User: The target is an HPt domain-containing protein from Pseudorhodoferax sp. Leaf274, possibly just one domain of it: MPVSFSLGLYRCVRDPALYMRLLMRFLTTRLTMPQDIHRLWSQGEQEEARRVVHSAISSLGTIGALPLADVARALHVAMSSDPAGVPAQLDAFTREHALAVAAIRQYVERQG

The starting design is a 64-residue minibinder: QSFFDYFMKTYSTSPKEDYESLKRRLERTKKSGDSEEIKNLKKILEFFKDEIDEEEREEKEEEQ

Predicted structure:
């Protein structure tokens, strides 16, 4: 399950309108994250790529995207300690991000 | 045109408005003493703060 909507809703104090706003902000701000991270990393902007990944980890957990939060943490660690492993971790992040976005779009569409 | 695109443009509030509304809600909740709700609202405030900061960085980059 790429997103636990029950956990996200619980963390939004069981307020569906608030949770919807969180999900909409994620789709507005984080939609192109994998492409942005890949571009920054390949251009040698490694500190900025790492910052972008780090900035999202808490937010991903808050909305209930736990597998994506896990791969984001692993990617963040690799960016610091295993640069050769970053392409594989970025592939994993890209896959989980796509799954989370698809699930969130479907959830938002059912609510609207 | 997709319903999703229309919904995103029409019904989104600004993250600053959401942040301020949640700050007021947190202050009310502190009076009730519900520690779990207080913890959760603080995490939600962090969410919107991070979104505001990211949006402001993007705006500065576009102005360059």
């Amino acid at each position: 399950m790429p997103v636990s909507f029950s956990l996200g809703l619980y963390r939004c104090v069981r307020d569906p309108a608030l949770y919807m706003r969180l999900l909409m902000r994620f789709l507005t701000t984080r939609l192109t994250m994998p492409q942005d991270i890949h571009r920054l990393w390949s251009q040698g902007e490694q500190e900025e790529a790492r910052r972008v990944v780090h900035s999202a980890i808490s937010s991903l957990g808050t909305i209930g995207a736990l597998p994506l939060a896990d791969v984001a943490r692993a990617l963040h660690v690799a960016m610091s300690s295993d640069p050769a492993g970053v392409p594989a971790q970025l592939d994993a992040f890209t896959r989980e991000h796509a799954l989370a976005v698809a699930a969130i779009r479907q959830y938002v569409e059912r609510q609207g | 045109q997709s319903f999703f695109d229309y919904f995103m443009k029409t019904y989104s509030t600004s993250p600053k408005e959401d942040y301020e509304s949640l700050k007021r809600r947190l202050e009310r909740t502190k009076k009730s003493g519900d520690s779990e709700e207080i913890k959760n609202l603080k995490k939600i405030l962090e969410f919107f703060k991070d979104e505001i900061d990211e949006e402001e960085r993007e705006e500065k980059e576009e102005e360059q």

Where do they meet?

Advisor: The binder's first helix lies against target M24, and its second lies near target D15 and R21. Its long third helix runs from target Y10 across a hydrophobic patch of L18, L22 and I63 toward R30 and R51. All structures and binding effects here are computed from modelled interfaces, not measured.

User: What does S14E/D50N/E54H do? Binder S14, in a loop, has no stable contact. On helix 3, D50 grazes target S55 and S59, while E54 rests on T29 and pairs with R51.

Advisor: Computed binding rises sharply, making this the current lead. H54 packs against target R30 and hydrogen-bonds to it, N50 lightly touches R30 and nearby serines, and E14 stays free. Neutral polar side chains may suit this stretch better than acids, though no single change can be credited.

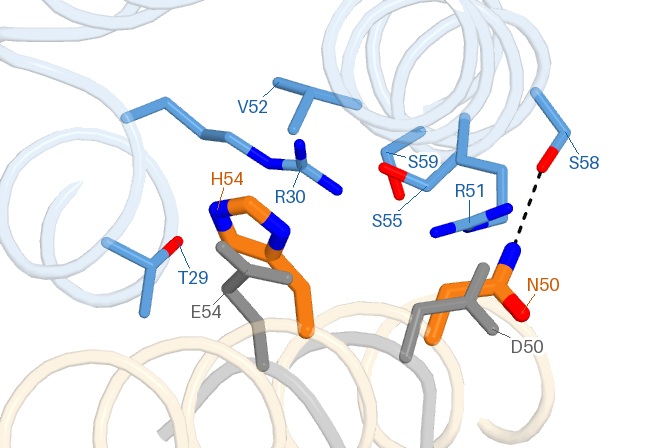
E54H and D50N near target T29, R30 and S55, with old side chains gray, new ones orange and target residues blue. Throughout, dashed lines are the polar contacts of just the one model drawn; a bond that most other predictions lack is treated as absent in the text.

User: What about F7K? That helix 1 ring lies on target M20, M24 and V108.

Advisor: It is predicted to be tolerated, with no gain, so the lead stands. K7 still reaches target M24 and V108, and its long carbon chain probably replaces some of the ring's packing.

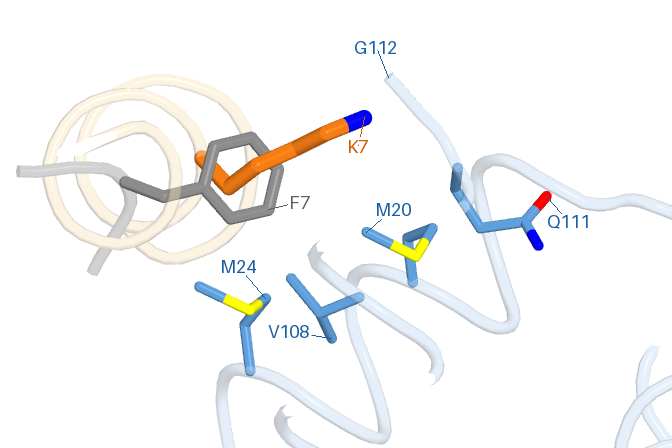
F7K beside target M20, M24 and V108.

User: And F3M/D18P? Binder F3 touches target E109 and G112, and D18, on helix 2, forms a salt bridge with target R21.

Advisor: This design is far less likely to bind, by the model, and is dropped. No reliable bound arrangement emerges. Proline removes the charge and may distort helix 2, but F3M could contribute too.

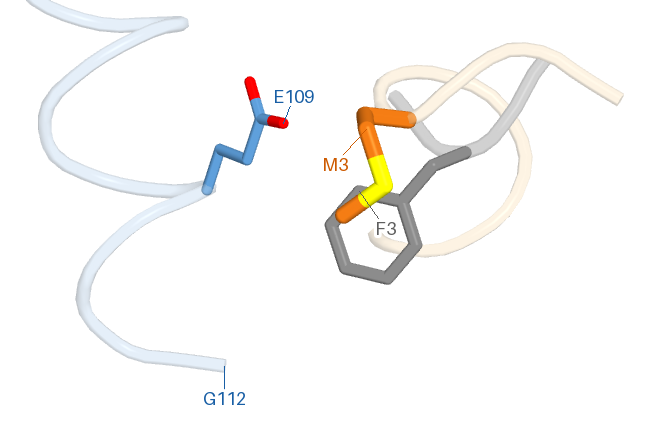
F3M near target E109 and G112.

User: How does F7K/D18A/R57K fare? Binder F7 and D18 sit as before, and R57, late in helix 3, pairs with target E48 while lying against R51.

Advisor: The modelled interaction gets much weaker, and the lead is unchanged. K7 keeps the ring's partners, but A18 hardly reaches target R21, and K57 loses the E48 pairing. Since F7K alone is tolerated, the lost salt bridges are the likelier cause.

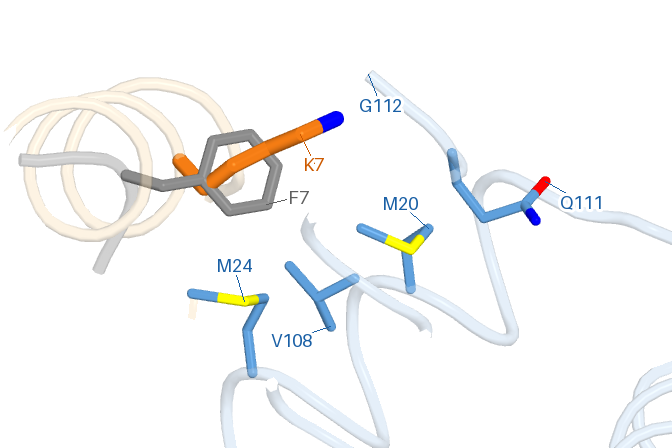
F7K against target M20, M24 and V108.

User: What happens with M8F/L22I/F47Q? Binder M8 touches target M24, and binder L22 touches target L18. F47, midway along helix 3, nestles among target L22, R25, F26, S59, T62 and I63.

Advisor: It is predicted to bind far worse and is set aside. F8 extends to target L27 and V108, and I22 keeps L18. Q47 hydrogen-bonds to target S58 and T62 but leaves L22, F26 and I63. Those bonds probably cannot repay the lost hydrophobic packing.

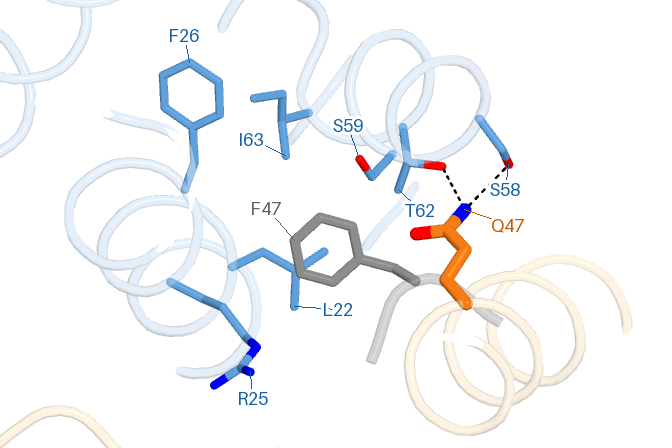
F47Q among target L22, F26, S58, T62 and I63.

User: And N40Q/I44V, both on helix 3? N40 bonds to the backbone of target Y10 and touches R11, while I44 contacts target R11, C12, L18 and L22.

Advisor: The pair is predicted to be advantageous and becomes the current lead. Q40 keeps the old contacts and adds target V13, while V44 rests on C12 and L18. Longer reach at 40 or an easier fit at 44 could explain it.

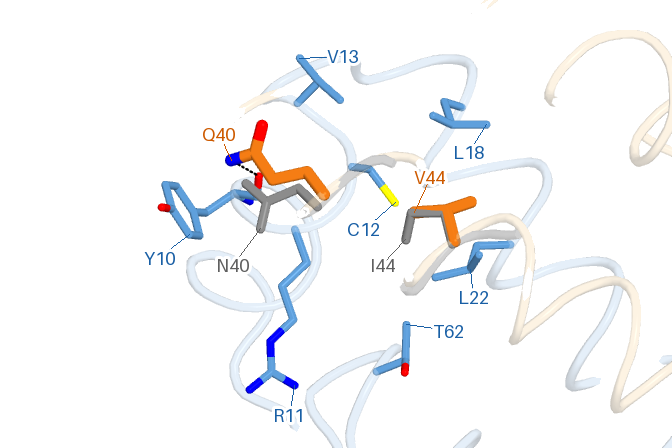
I44V and N40Q beside target Y10, C12, V13 and L18.

User: What about V44W/H54Q? Binder V44 sits on target C12 and L18, and H54 bonds to target R30.

Advisor: Computed binding falls steeply, so neither change is kept. The model finds no convincing placement for the binder. Tryptophan may be too bulky for the space valine fills, although H54Q is not tested separately.

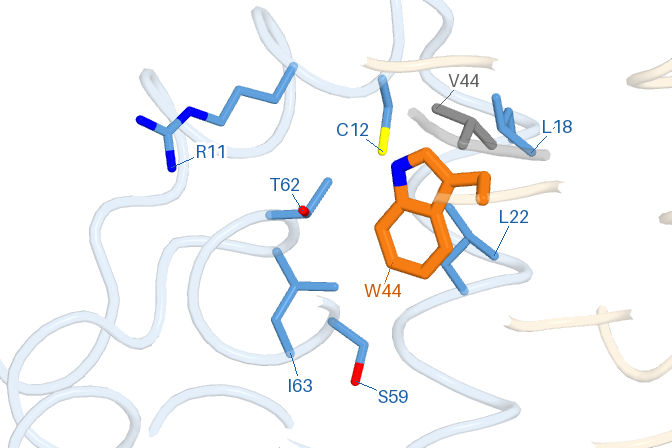
V44W near target C12, L18 and L22.

User: How about D18E/K43G/E58K? Binder D18 pairs with target R21. On helix 3, K43 touches target T62 and the similarly charged R11, and E58 lies near the acidic target residues D36 and E48.

Advisor: The modelled interaction gets stronger, and this is now the current lead. E18 keeps the salt bridge and also packs along target R21. G43 only brushes target T62, and K58 has no lasting partner. Better reach and relief from charge repulsion may both help.

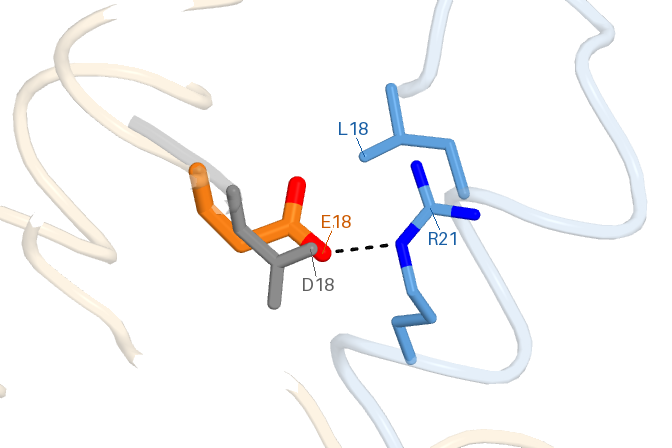
D18E beside target L18 and R21.

User: And R25K/E36M/F47S? Binder R25, on helix 2, touches target V13 and pairs with D15. E36, early in helix 3, bonds to target Y10, and F47 packs against target L22, R25, S59 and I63.

Advisor: This is predicted to be very damaging and is discarded. K25 retains the salt bridge, but M36 scarcely meets target Y10. S47 bonds to target S58, S59 and T62 while leaving L22 and I63. As with glutamine, polar bonds seem a poor substitute for the ring, though the other changes may share the blame.

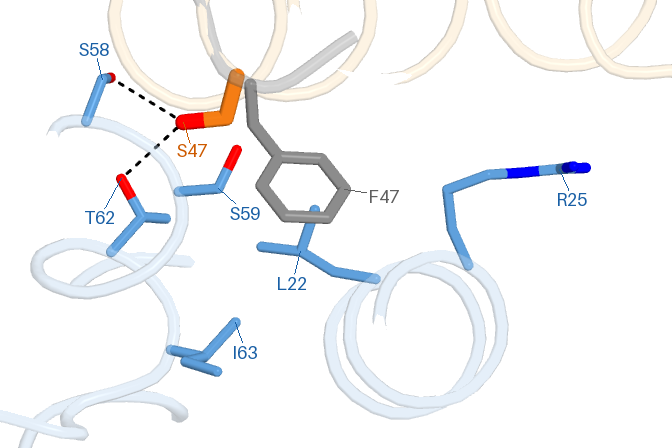
F47S among target L22, S58, S59, T62 and I63.

User: What does K9Y/Y11L/S12L do to helix 1? K9 and S12 have no regular partners, and Y11 lies on target M20, R21 and M24.

Advisor: The design is predicted to bind better and takes over as the current lead. Y9 packs against target R21, while neither leucine makes lasting contact. Binder Y6 now meets target M20 and R21, and F3 meets M24. The helix seems to resettle, with other rings taking over from Y11.

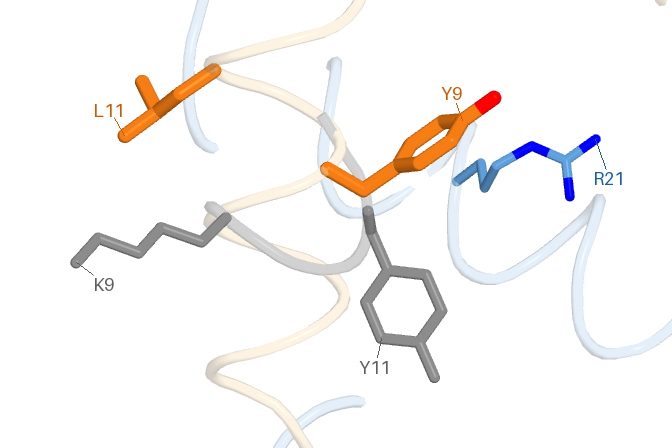
Y11L and K9Y near target R21, with the old binder overlaid on the new pose.

User: What about L22V alone? That helix 2 leucine touches target L18.

Advisor: Computed binding goes up, so V22 joins the current lead. Valine has no stable contact with the target, and the contacts don't explain the gain.

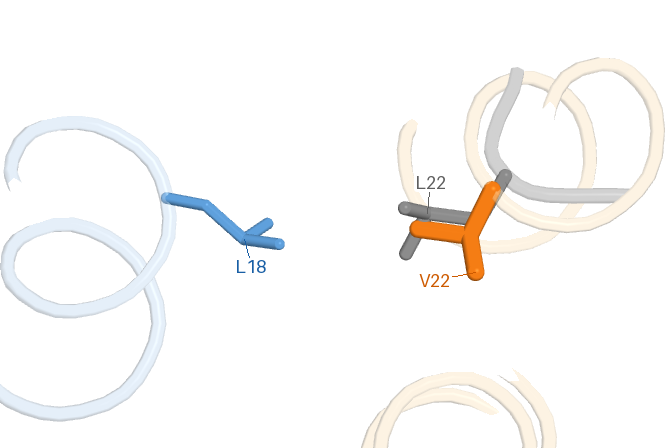
L22V near target L18.

User: And V22I/E51I/E61N? Binder V22 is free of the target. On helix 3, E51 touches target R25, bonds to T29 and pairs with R30, while E61 pairs with target R39.

Advisor: This design is less likely to bind, by the model, and is not kept. I22 touches target L18, I51 packs on target R25 and T29 without polar bonds, and N61 just grazes target E48. Losing the acidic partners of those arginines plausibly costs more than the packing returns.

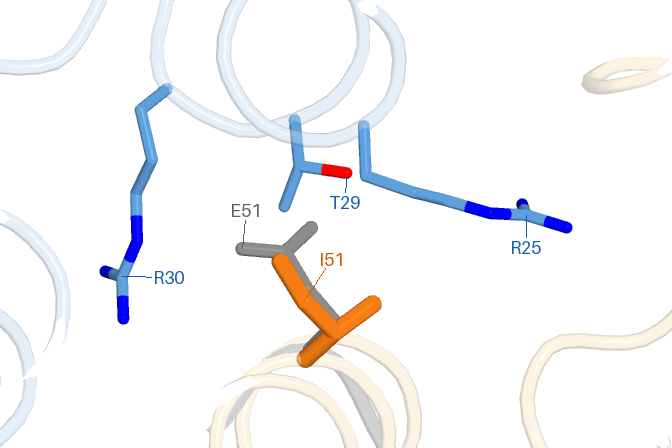
E51I beside target R25, T29 and R30.

User: What does R57K do by itself? Binder R57 now pairs with target E48, touches V52 and sits near the positive R30.

Advisor: Computed binding holds about level, and the lead keeps R57. K57 touches target E48 without a salt bridge, but is no longer close to R30. These effects may offset each other, or both may be minor.

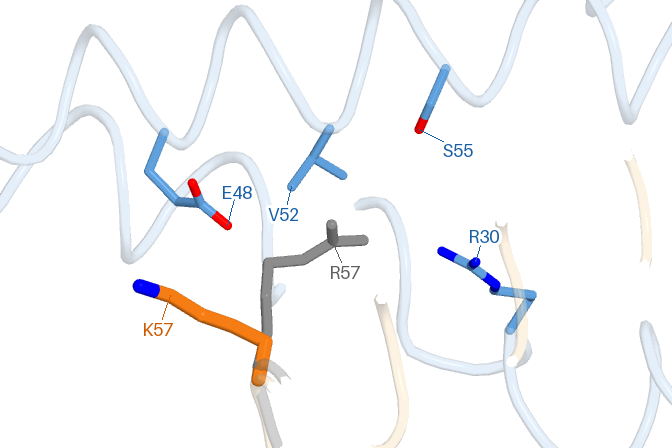
R57K near target R30, E48 and V52.

User: And E17A/R57K? Binder E17, on helix 2, has no consistent target contact, and R57 sits as just described.

Advisor: The modelled interaction gets weaker, so the lead stays. A17 is also free, and K57 again touches target E48. Since R57K alone is tolerated, E17A is the likely cause. Direct contacts don't explain it, though the acid might help through longer-range attraction to this arginine-rich surface.

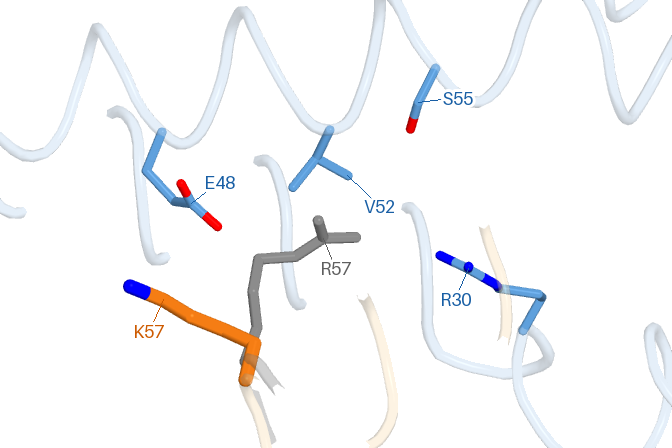
R57K beside target R30, E48 and V52.

User: How does E37K/R57K/E61K fare? On helix 3, E37 rests on target V13, R57 pairs with E48, and E61 pairs with R39.

Advisor: It is predicted to be tolerated but does not displace the lead. K37 still touches target V13, and K57 pairs with E48, while K61 faces the like charge of R39. The salt bridge from binder E61 therefore looks dispensable.

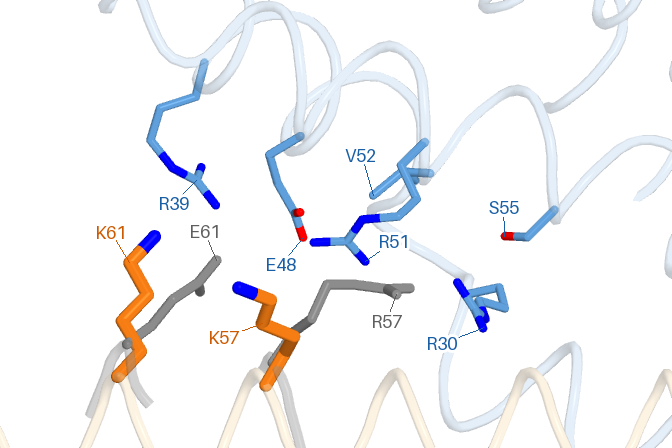
R57K and E61K near target R39 and E48.

User: What about F3W/E18T/F47V? Binder F3 lies on target M24 and V108, E18 pairs with R21, and F47 packs against target L22, S59 and I63.

Advisor: It is predicted to bind much worse and is dropped. W3 shifts to target M20 and G112, and T18 has a hydrogen bond to R21 in place of the salt bridge. V47 keeps target L22 and S59 and touches T62, but misses I63. Shorter side chains at 18 and 47 may both hurt, though neither is isolated.

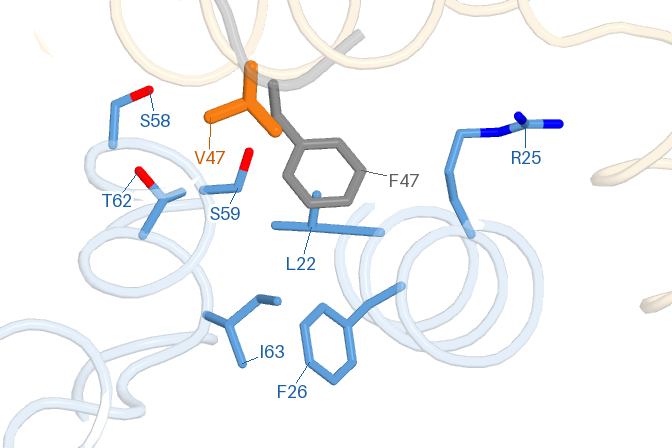
F47V among target L22, S59, T62 and I63.

User: Which design is best overall?

Advisor: The L22V design, which also carries S14E/D50N/E54H, N40Q/I44V, D18E/K43G/E58K and K9Y/Y11L/S12L. It is predicted to bind far better than the start, with a confidently modelled interface.

Its sequence is: QSFFDYFMYTLLTEPKEEYESVKRRLERTKKSGDSEEIKQLKGVLEFFKNEIDHEERKEKEEEQ

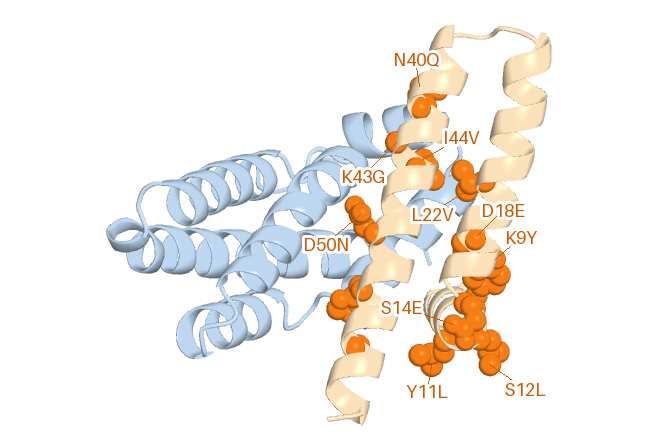
The whole final complex, with the target pale blue, the binder pale orange and side chains that differ from the start as orange spheres.

User: So what does this target want from a binder?

Advisor: The predictions favor a hydrophobic center with polar surroundings, though most of the evidence comes from combined changes. Binder position 47 seems to need a large ring like phenylalanine against target L22 and I63, with a compact valine at 44 over C12 and L18. Valine is also preferred to leucine at binder position 22. On helix 1, aromatic side chains cover target M20, R21 and M24, although position 7 accepts lysine.

Around that center, the favored designs place acids at binder 18 and 51, facing target R21 and R30. They have neutral polar residues at 40, by the target's Y10 backbone, at 50, by its serines, and at 54, by R30. Binder 37, 57 and 61 tolerate lysine.

The predictions argue against small or polar residues at binder 47, tryptophan at 44, and removing the acids at 17, 18 or 51.